A Minibinder on a Phosphatase Domain: Trials at the Interface

The surface at issue is mostly nonpolar. Two target helices supply I155, F156, A158, L161, L164, T165, M167, A168 and M169, with H151 and R152 at one end and A171, R172 and E175 at the other. Beside them lie strand residues Y19, F96, F98, M117, I118 and A119, and the loop residues Q115, P116 and W121. The target is the phosphotyrosine protein phosphatase I domain-containing protein from Elstera, perhaps a single domain of it.

Target sequence: MLSSFVRWSAGVCLMDKIYNVLFLCSQNSARSIMAEALLNYWGKGRFKAYSAGSSPAGAVNPYAERLLQSLNMPVSTLRSKSWDEFAAEASPVMDFIFVVGDTLTADTLPTWPGQPMIANWEVDDPVGLAANGDDLAQVNAFRQAFRQLEHRVKIFSALRLDALTQMAMQARLSEIGLETV

The binder is a minibinder of 74 residues. Its helix 3 lays F59, F63, L66 and I70 along the target's strands and helices, its helix 2 adds F39, V43, A44 and L47, and an early loop brings in F7 and F8.

Starting design: QSSSSRFFSVSEEEENQARRILRRIRDEHPDVEFASSEFDEAVAKLLREEGVDDPARAFRIAFVLLQLLIASDQ

Here is the predicted structure of the unmutated complex.
């Protein structure tokens, strides 16, 4: 039985497609984790965000976790994991992939299921920037990376690509609608 | 030379179309607020003027346009 509203029998039911978005950096401990949390927050109802790494650290960085907790963003589902999990048959198919680490580029990625749109959103590594810094230096480096990611996420989530596509195609539908009433 | 500036599954023509649309938005709609209804209508009109009649191409061109806007707003 179909449970999706989009699959309902209306024929022209347009709709609330939820896009899958994968954020990548090398370790999946800081930047891609924060980006996942940000898009799940700003894009709720329109996007489902995930993150992964090429060489995962195996744990979320404590400063990323502390920052997200201080903003009341959920952290219990965040984990550092290999991008190989998204090549599996049971994994969600990605609609968008954003590379947020500085050591990866879009053209060096493995082949992904589907045909995701891929872009570079390079953000400086807060771990590297605050290396040998005290607690305050690390807090500030993570806040800076978070704000850079938040700015990009807000712009990305504000433009409704599917609605723009429909609007571009819609001239004929408007003509038909005017005729009927 | 670096392919890091290119977008997978987007042709060079589609990328050029997005750049032309961005230029026309800046030239013809300089005071229109990003993601307003006026902005969306302008982009949709410009997509039609570029001869884009396929929803998948329109989506790809709009995605490139969005990435160009993100990059320029940094």
């Amino acid at each position: 039985m179909l449970s999706s509203f989009v699959r309902w029998s209306a024929g022209v039911c347009l709709m609330d497609k939820i896009y899958n978005v994968l954020f990548l950096c090398s370790q999946n401990s800081a930047r891609s984790i924060m980006a996942e949390a940000l898009l799940n927050y700003w894009g709720k109802g329109r996007f489902k965000a995930y993150s992964a790494g090429s060489s995962p650290a195996g744990a979320v960085n404590p400063y990323a976790e502390r920052l997200l907790q201080s903003l009341n963003m959920p952290v219990s589902t965040l984990r550092s994991k290999s991008w190989d999990e998204f090549a599996a048959e049971a994994s969600p198919v990605m609609d968008f992939i954003f590379v947020v680490g500085d050591t990866l580029t879009a053209d060096t990625l493995p082949t992904w299921p589907g045909q995701p749109m891929i872009a570079n959103w390079e953000v400086d590594d807060p771990v590297g920037l605050a290396a040998n810094g005290d607690d305050l230096a690390q807090v500030n480096a993570f806040r800076q990376a978070f704000r850079q990611l938040e700015h990009r996420v807000k712009i990305f989530s504000a433009l409704r690509l599917d609605a723009l596509t429909q609007m571009a195609m819609q001239a004929r539908l408007s003509e038909i609608g005017l005729e009927t009433v | 030379q670096s392919s890091s500036s290119r977008f997978f599954s987007v042709s060079e023509e589609e990328e050029n179309q997005a750049r032309r649309i961005l230029r026309r938005i800046r030239d013809e709609h300089p005071d229109v607020e990003f993601a307003s209804s006026e902005f969306d209508e302008a982009v949709a009109k410009l997509l039609r003027e570029e001869g884009v009649d396929d929803p998948a191409r329109a989506f790809r061109i709009a995605f490139v346009l969005l990435q160009l806007l993100i990059a320029s707003d940094q």

Every structure and every outcome here is computed; no experiment has checked whether a replacement really strengthens or weakens binding. Each trial changes the incumbent, the best-ranked design so far, and the result is compared with it.

1. Problem. D73 sits near the end of the binder's helix 3, where its side chain hydrogen-bonds to the target's H151. What follows from D to S at position 73? Solution. The replacement ranks higher, and S73 joins the incumbent. Its side chain still hydrogen-bonds to H151, its backbone now does too, and it packs against the same residue. A likely reason is that a small, uncharged polar side chain keeps the hydrogen bond while fitting closely. Elsewhere, S4 loses a backbone hydrogen bond to the target's N120.

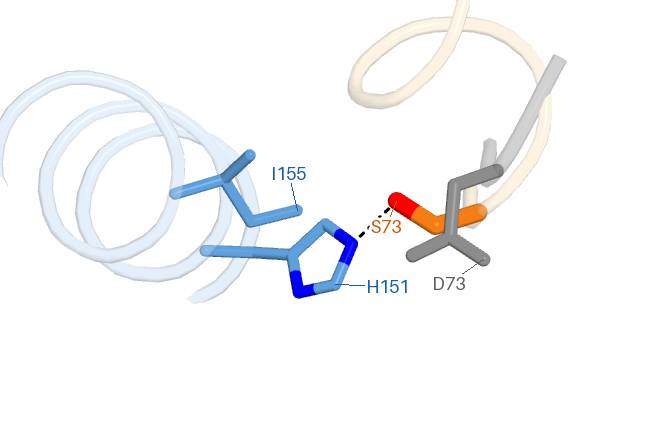
D to S at position 73 beside the target's H151 and I155, with the old side chain gray, the new one orange and the target's residues blue. Dashes in these pictures mark polar contacts in a single prediction; the description keeps to bonds found in a majority of the models.

2. Problem. F8, in the binder's early loop, packs against the target's I118, and E41, on helix 2, lies against M167. Suppose F becomes Y at position 8 and E becomes P at position 41. Does the interface hold? Solution. The pair is predicted to impair binding, so the incumbent stays. Both new residues keep their old contacts, but A35 loses the target's A158, F39 loses L159 and F59 loses D162. Proline's rigid backbone may disturb helix 2, though the trial cannot separate the two replacements.

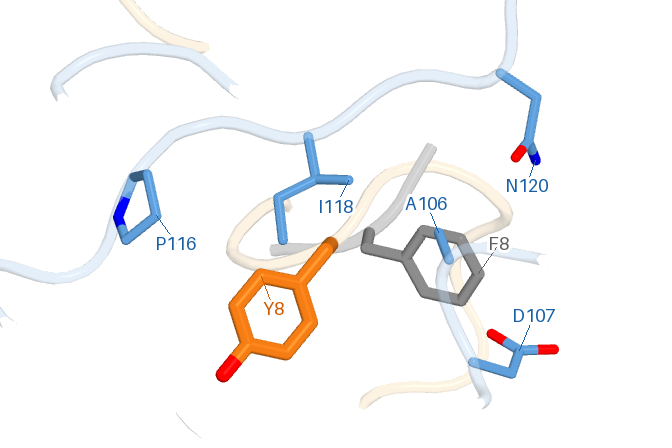
F to Y at position 8, near the target's A106, D107, P116, I118 and N120.

3. Problem. In the incumbent, S4 has no lasting contact with the target, while A58, on helix 3, only grazes T165 and M169. Can both positions take a lysine, S to K at position 4 and A to K at position 58? Solution. The double replacement underperforms in silico by a wide margin and is set aside. The model settles on no reliable placement, so no new contacts can be read. Perhaps a long, charged side chain at position 58 suits the neighborhood of nonpolar M169 badly, but the two lysines were not tested apart.

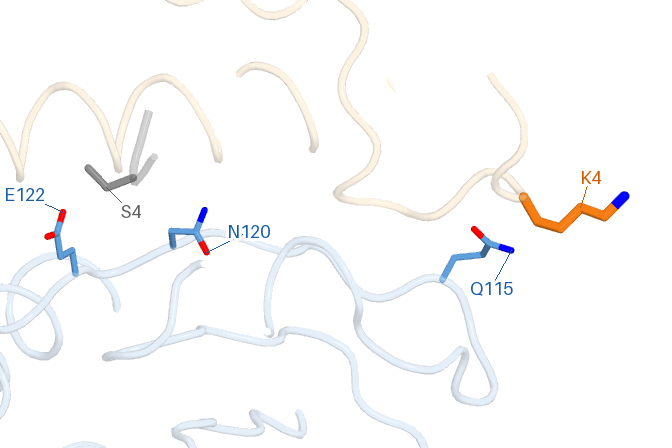
S to K at position 4, with the variant laid onto the earlier design's pose, near the target's Q115, N120 and E122.

4. Problem. F59, on helix 3, packs against the target's F96, M117, L161 and D162. Is an aromatic ring needed here, or will F to L at position 59 serve? Solution. The variant ranks level with the incumbent, which is kept. L59 holds on to M117 and L161, gives up F96 and D162, and picks up Y19 and T165. Leucine is smaller but still nonpolar, which may be why little changes overall. Around it, D40 and E41 lose the target's M167, while F63 trades L161 for F156.

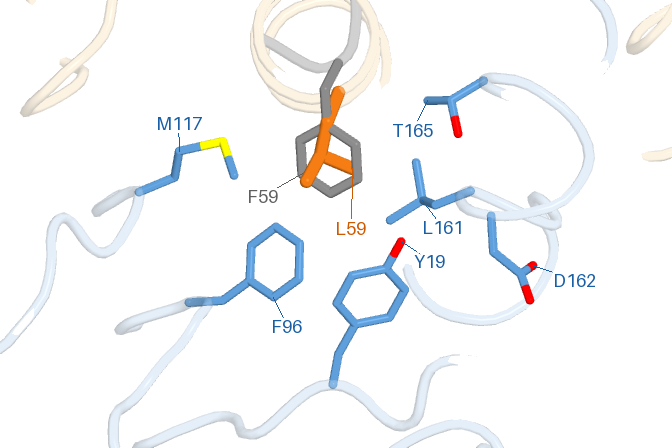
F to L at position 59, among the target's Y19, F96, M117, L161, D162 and T165.

5. Problem. A58 makes only light contact with the target's T165 and M169. Would a bigger nonpolar side chain, A to I at position 58, use that space better? Solution. It is predicted to bind more weakly, and the incumbent keeps its alanine. Yet I58 packs firmly against T165, A168 and M169, which looks like a gain. The contacts do not explain the result; crowding by the added bulk is one possibility.

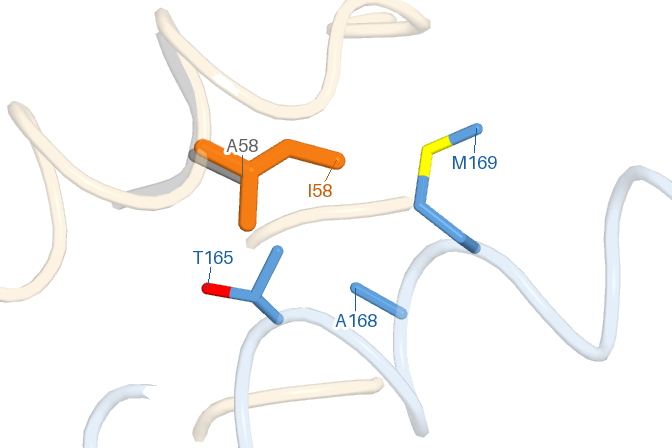
A to I at position 58, facing the target's T165, A168 and M169.

6. Problem. L47, on helix 2, packs against the target's A168. F63, on helix 3, is buried among F96, F98, M117, I118, A119 and L161. What if L becomes E at position 47 and F becomes Y at position 63? Solution. The variant ranks far lower and is dropped, and its modelled placement is too uncertain to yield contacts. Both replacements bring polarity to nonpolar surroundings, a full charge at 47 and a hydroxyl at 63. Either could be responsible, or both.

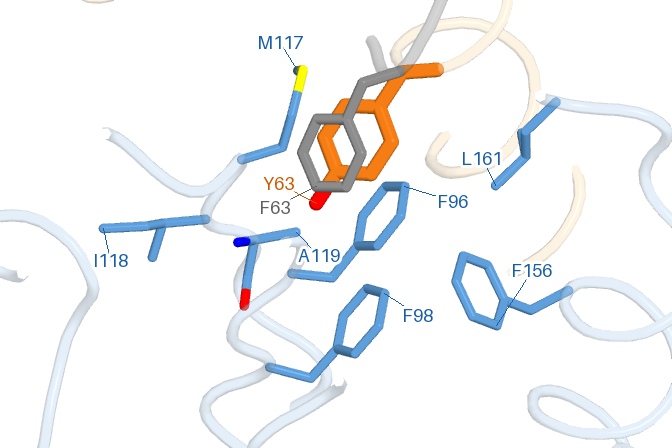
F to Y at position 63, surrounded by the target's F96, F98, M117, I118, A119, F156 and L161.

7. Problem. Now a gentler question about size. L47 still rests on the target's A168, and I70, late in helix 3, packs against W121, R152, I155 and F156. Can each be trimmed, L to V at position 47 and I to V at position 70? Solution. Binding is predicted to weaken greatly, and the incumbent stands. V47 keeps A168, and V70 keeps all its partners but F156. F63 also loses I118, and F59 loses D162. Lost nonpolar bulk is a plausible cause, but these modest contact changes do not account for so large a drop, and the pair was not split.

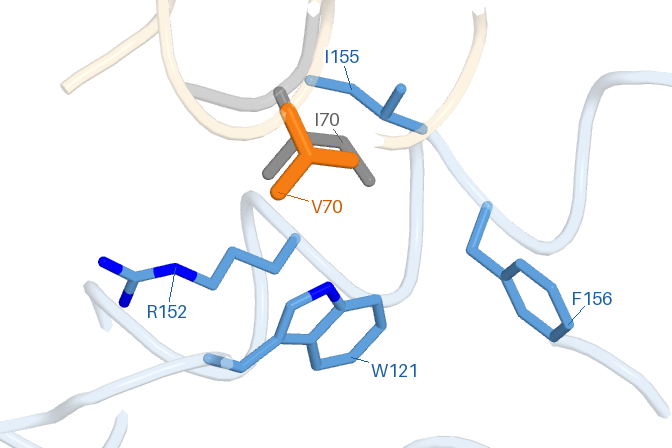
I to V at position 70, near the target's W121, R152, I155 and F156.

8. Problem. R48, on helix 2, packs against the target's A168, and its side chain hydrogen-bonds to the backbone of M167. A62, on helix 3, just brushes L161 and L164. What do R to M at position 48 and A to L at position 62 do together? Solution. The pair outperforms the incumbent in silico and replaces it. M48 gives up the hydrogen bond and packs against A171, R172 and E175, while L62 packs against L164 and T165. Greater nonpolar contact is a reasonable explanation, but the gain belongs to the pair.

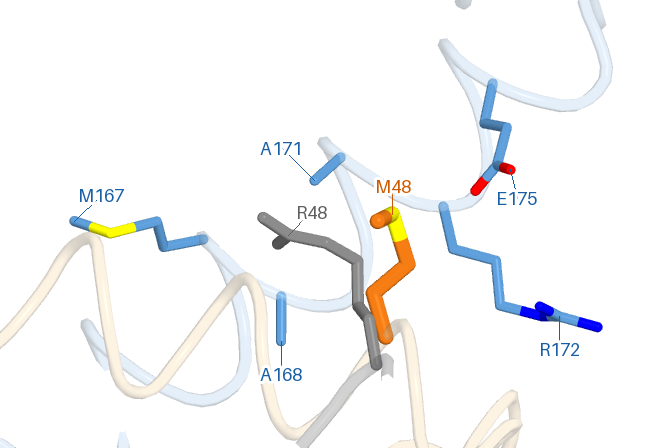
R to M at position 48, with the target's M167, A168, A171, R172 and E175.

9. Problem. Positions 58 and 59 return, now in an incumbent that carries M48 and L62. A58 still only touches the target's T165 and M169, and F59 packs against Y19, F96, L161 and D162. What happens when A to I at position 58 and F to L at position 59 are made together? Solution. The pair is predicted to improve binding, and both residues enter the incumbent. I58 packs against T165 and M169, and L59 against Y19, F96, M117 and L161. One side chain grows as its neighbor shrinks, so they may fit better together than singly. The changed surroundings may matter as well.

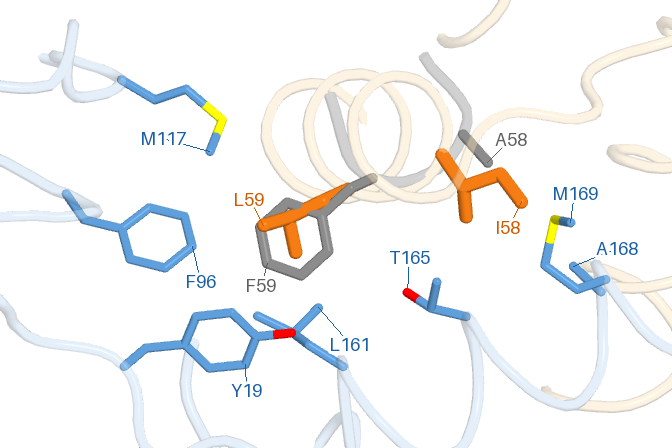
F to L at position 59 and A to I at position 58, against the target's Y19, F96, M117, L161, T165, A168 and M169.

10. Problem. F7, in the early loop, makes slight contact with the target's I118, and M48 packs against A171, R172 and E175. Consider F to L at position 7 with M back to R at position 48. Is anything lost? Solution. Very little, it seems: the variant ranks about even, and the incumbent remains. L7 touches I118 as lightly as before. The side chain of R48 again hydrogen-bonds to the backbone of M167, and it packs against A168 and A171. The regained hydrogen bond may offset the methionine's lost contacts.

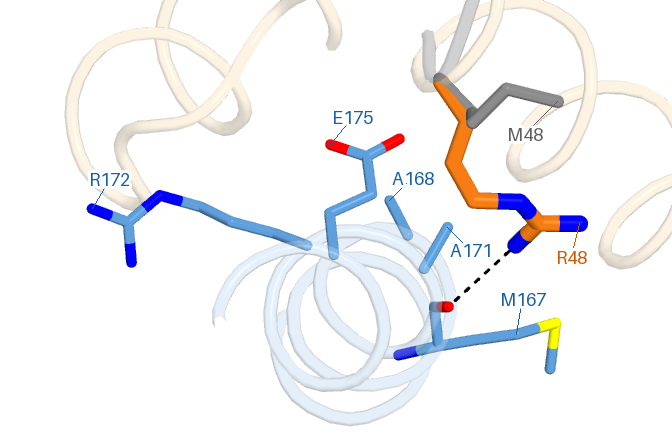
M to R at position 48, beside the target's M167, A168, A171, R172 and E175.

11. Problem. F8 packs against the target's I118. Can a charged residue stand in for the ring, with F to K at position 8? Solution. The ranking hardly moves, and the incumbent is unchanged. K8 still packs against I118, probably because lysine's long chain is largely nonpolar before its charged end. Elsewhere, D40 forms a salt bridge with the target's R160, and the backbone of S73 hydrogen-bonds to H151.

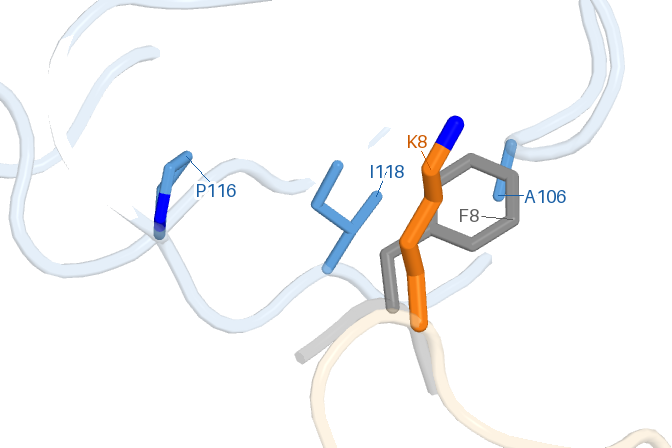
F to K at position 8, near the target's A106, P116 and I118.

12. Problem. S9, in the same loop, lightly touches the target's Q115 and P116. Might a larger polar side chain, S to N at position 9, find more to hold? Solution. It does, yet the variant ranks far lower and is not carried forward. The side chain of N9 hydrogen-bonds to the backbone of P116 and I118 and packs against I118. But the whole binder shifts: F34 loses the target's A158, F39 loses L159 and L47 loses A168. The new polar bonds probably do not repay those nonpolar losses.

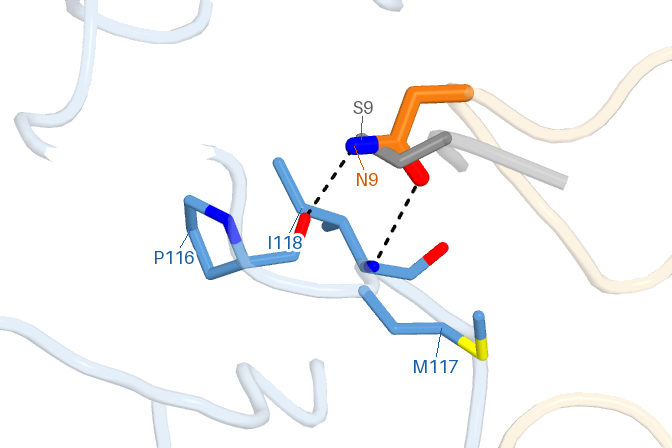
S to N at position 9, with the old binder laid onto the new pose, near the target's P116, M117 and I118.

13. Problem. F34 and A35 form a loop just before helix 2. F34 packs against the target's I155, A158 and L159, and A35 against A158. How does the loop fare with F to I at position 34 and A to G at position 35? Solution. The result is predicted to bind much more weakly, so the incumbent stays. I34 keeps only L159. G35 has no side chain to pack, though its backbone hydrogen-bonds to the target's R160. Loss of nonpolar bulk is the likely cause, shared between the two in unknown proportion.

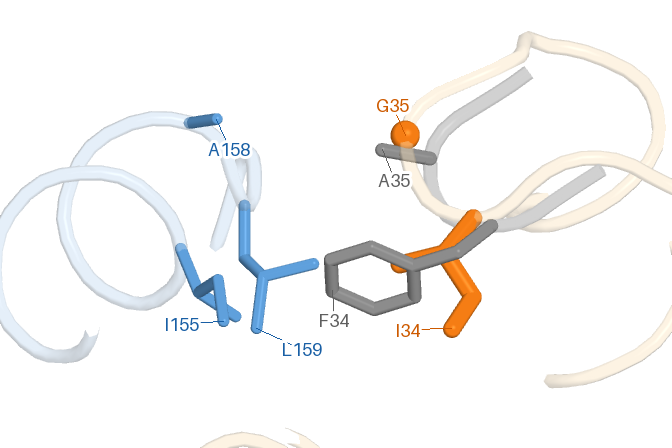
F to I at position 34 and A to G at position 35, by the target's I155, A158 and L159.

14. Problem. K45, on helix 2, has no steady partner on the target, and D53, in the loop after that helix, makes faint contact with M169 and R172. What do K to R at position 45 and D to R at position 53 change? Solution. Almost nothing in rank, and the incumbent is retained. R45 still finds no steady partner. R53 packs against the target's R172, placing like charges close together. That ought to be unfavorable, and the contacts do not show why no penalty appears.

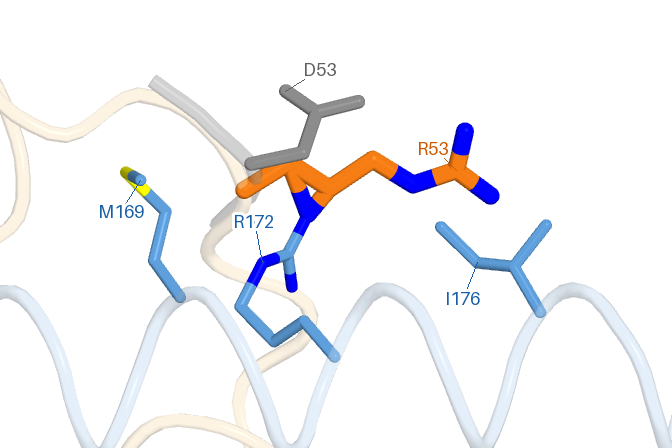
D to R at position 53, near the target's M169, R172 and I176.

15. Problem. Position 8 comes up again, with F8 against the target's I118. Does a larger aromatic side chain, F to W at position 8, add anything? Solution. No clear change is predicted, and the incumbent holds. W8 keeps I118 and also packs against A106. That extra contact brings no visible benefit, perhaps because this spot contributes little.

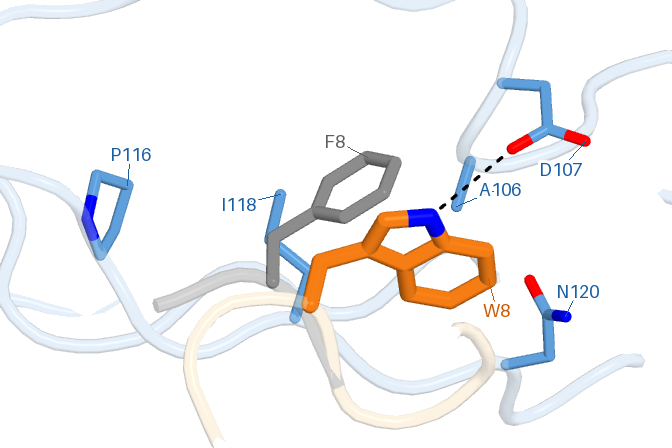
F to W at position 8, among the target's A106, D107, P116, I118 and N120.

16. Problem. L47 rests on the target's A168. Q67, on helix 3, packs against A119, and its side chain hydrogen-bonds to W121. What becomes of the interface with L to A at position 47 and Q to I at position 67? Solution. The variant falls far below the incumbent and is discarded, with no dependable placement from which to read contacts. Alanine offers less nonpolar surface, and isoleucine's side chain cannot hydrogen-bond. Both losses are plausible causes, and the trial does not divide them.

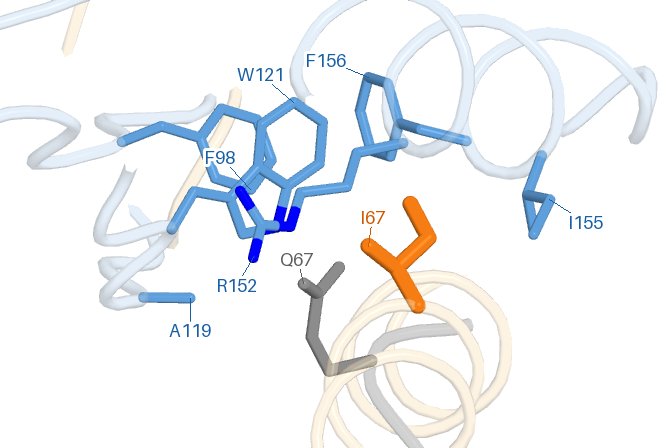
Q to I at position 67, with the variant laid onto the earlier design's pose, near the target's F98, A119, W121, R152, I155 and F156.

17. Problem. M48 packs against the target's A171, R172 and E175, and the side chain of S73 hydrogen-bonds to H151. What if both go back to their starting residues, M to R at position 48 and S to D at position 73? Solution. The double reversal ranks about the same, and the incumbent is kept. R48 packs against A168 and A171. D73 hydrogen-bonds to H151 and packs against H151 and I155. Each position still finds suitable partners, which may be why the balance barely shifts.

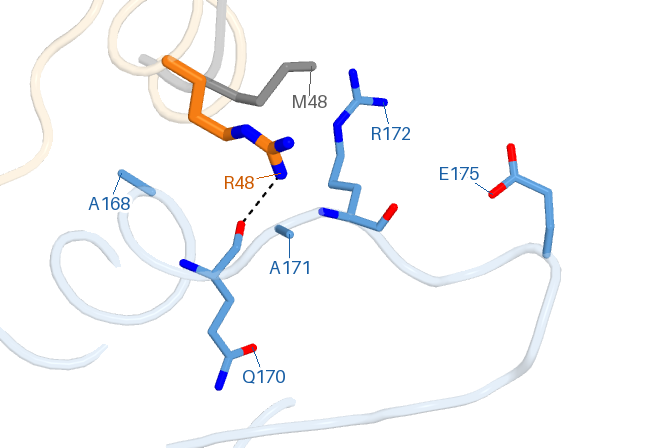
M to R at position 48, near the target's A168, Q170, A171, R172 and E175.

18. Problem. F39, on helix 2, packs against the target's L159, while D53 stays in faint contact with M169 and R172. Can serine replace both, F to S at position 39 and D to S at position 53? Solution. The pair is predicted to impair binding severely, and the incumbent survives. S39 has no steady contact with the target, S53 packs against R172, and F34 loses A158. Small, polar serine cannot replace phenylalanine's nonpolar surface, so position 39 is the likelier culprit, but the two were not separated.

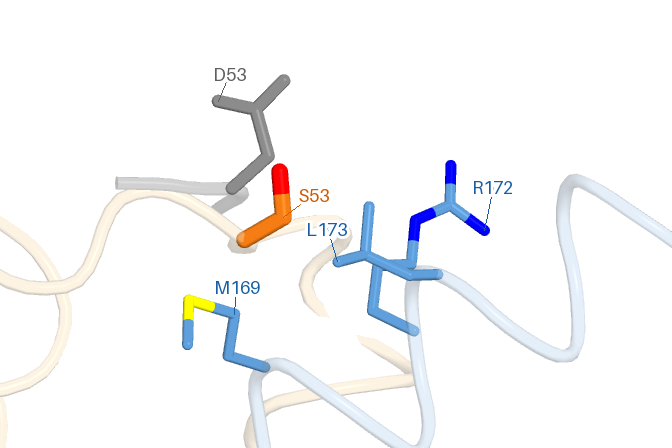
D to S at position 53, near the target's M169, R172 and L173.

The overall best is the incumbent set in trial 9. It differs from the starting design by M48, I58, L59, L62 and S73, and it ranks far higher.

Final design: QSSSSRFFSVSEEEENQARRILRRIRDEHPDVEFASSEFDEAVAKLLMEEGVDDPARILRILFVLLQLLIASSQ

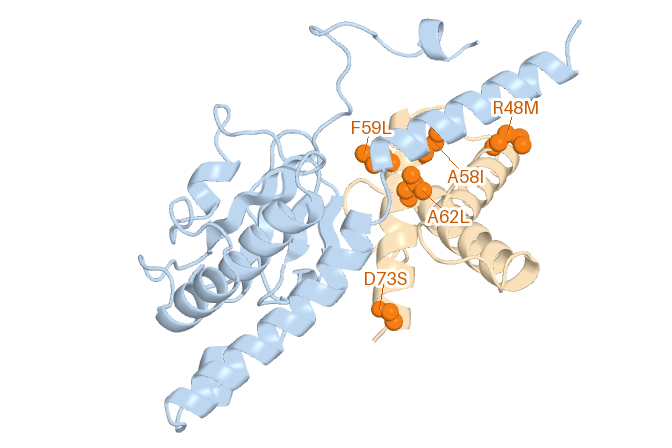
The whole final complex, with the target pale blue, the binder pale orange, and the side chains that differ from the start shown as orange spheres.

What does this target want from a binder? The predictions favor a broad nonpolar face. On helix 3, F63 fills the space among the target's F96, F98, M117, I118 and A119, L66 and I70 cover the I155 region, and L59 lies against Y19, F96, M117 and L161. On helix 2, position 47 seems to call for leucine: glutamate, valine and alanine all came with large drops, though always beside another replacement. With the same caution, phenylalanine looks worth keeping at 34, 39 and 63, isoleucine at 70, and glutamine at 67, where it can hydrogen-bond to W121.

Some positions depend on context. Isoleucine at 58 ranks lower alone but higher with L59, in a design that already had M48 and L62. Position 48 accepts methionine or arginine, and position 73 wants a small polar or acidic partner for H151; serine's early advantage was not evident when both positions were reversed together. Position 8 is forgiving, since lysine and tryptophan each match phenylalanine there.

The predictions advise against charge or added polarity in the nonpolar core, against trimming its side chains, and against asparagine at position 9, whose new hydrogen bonds come with a shifted binder. More contacts at one residue do not guarantee a better design; the whole interface has to stay in place.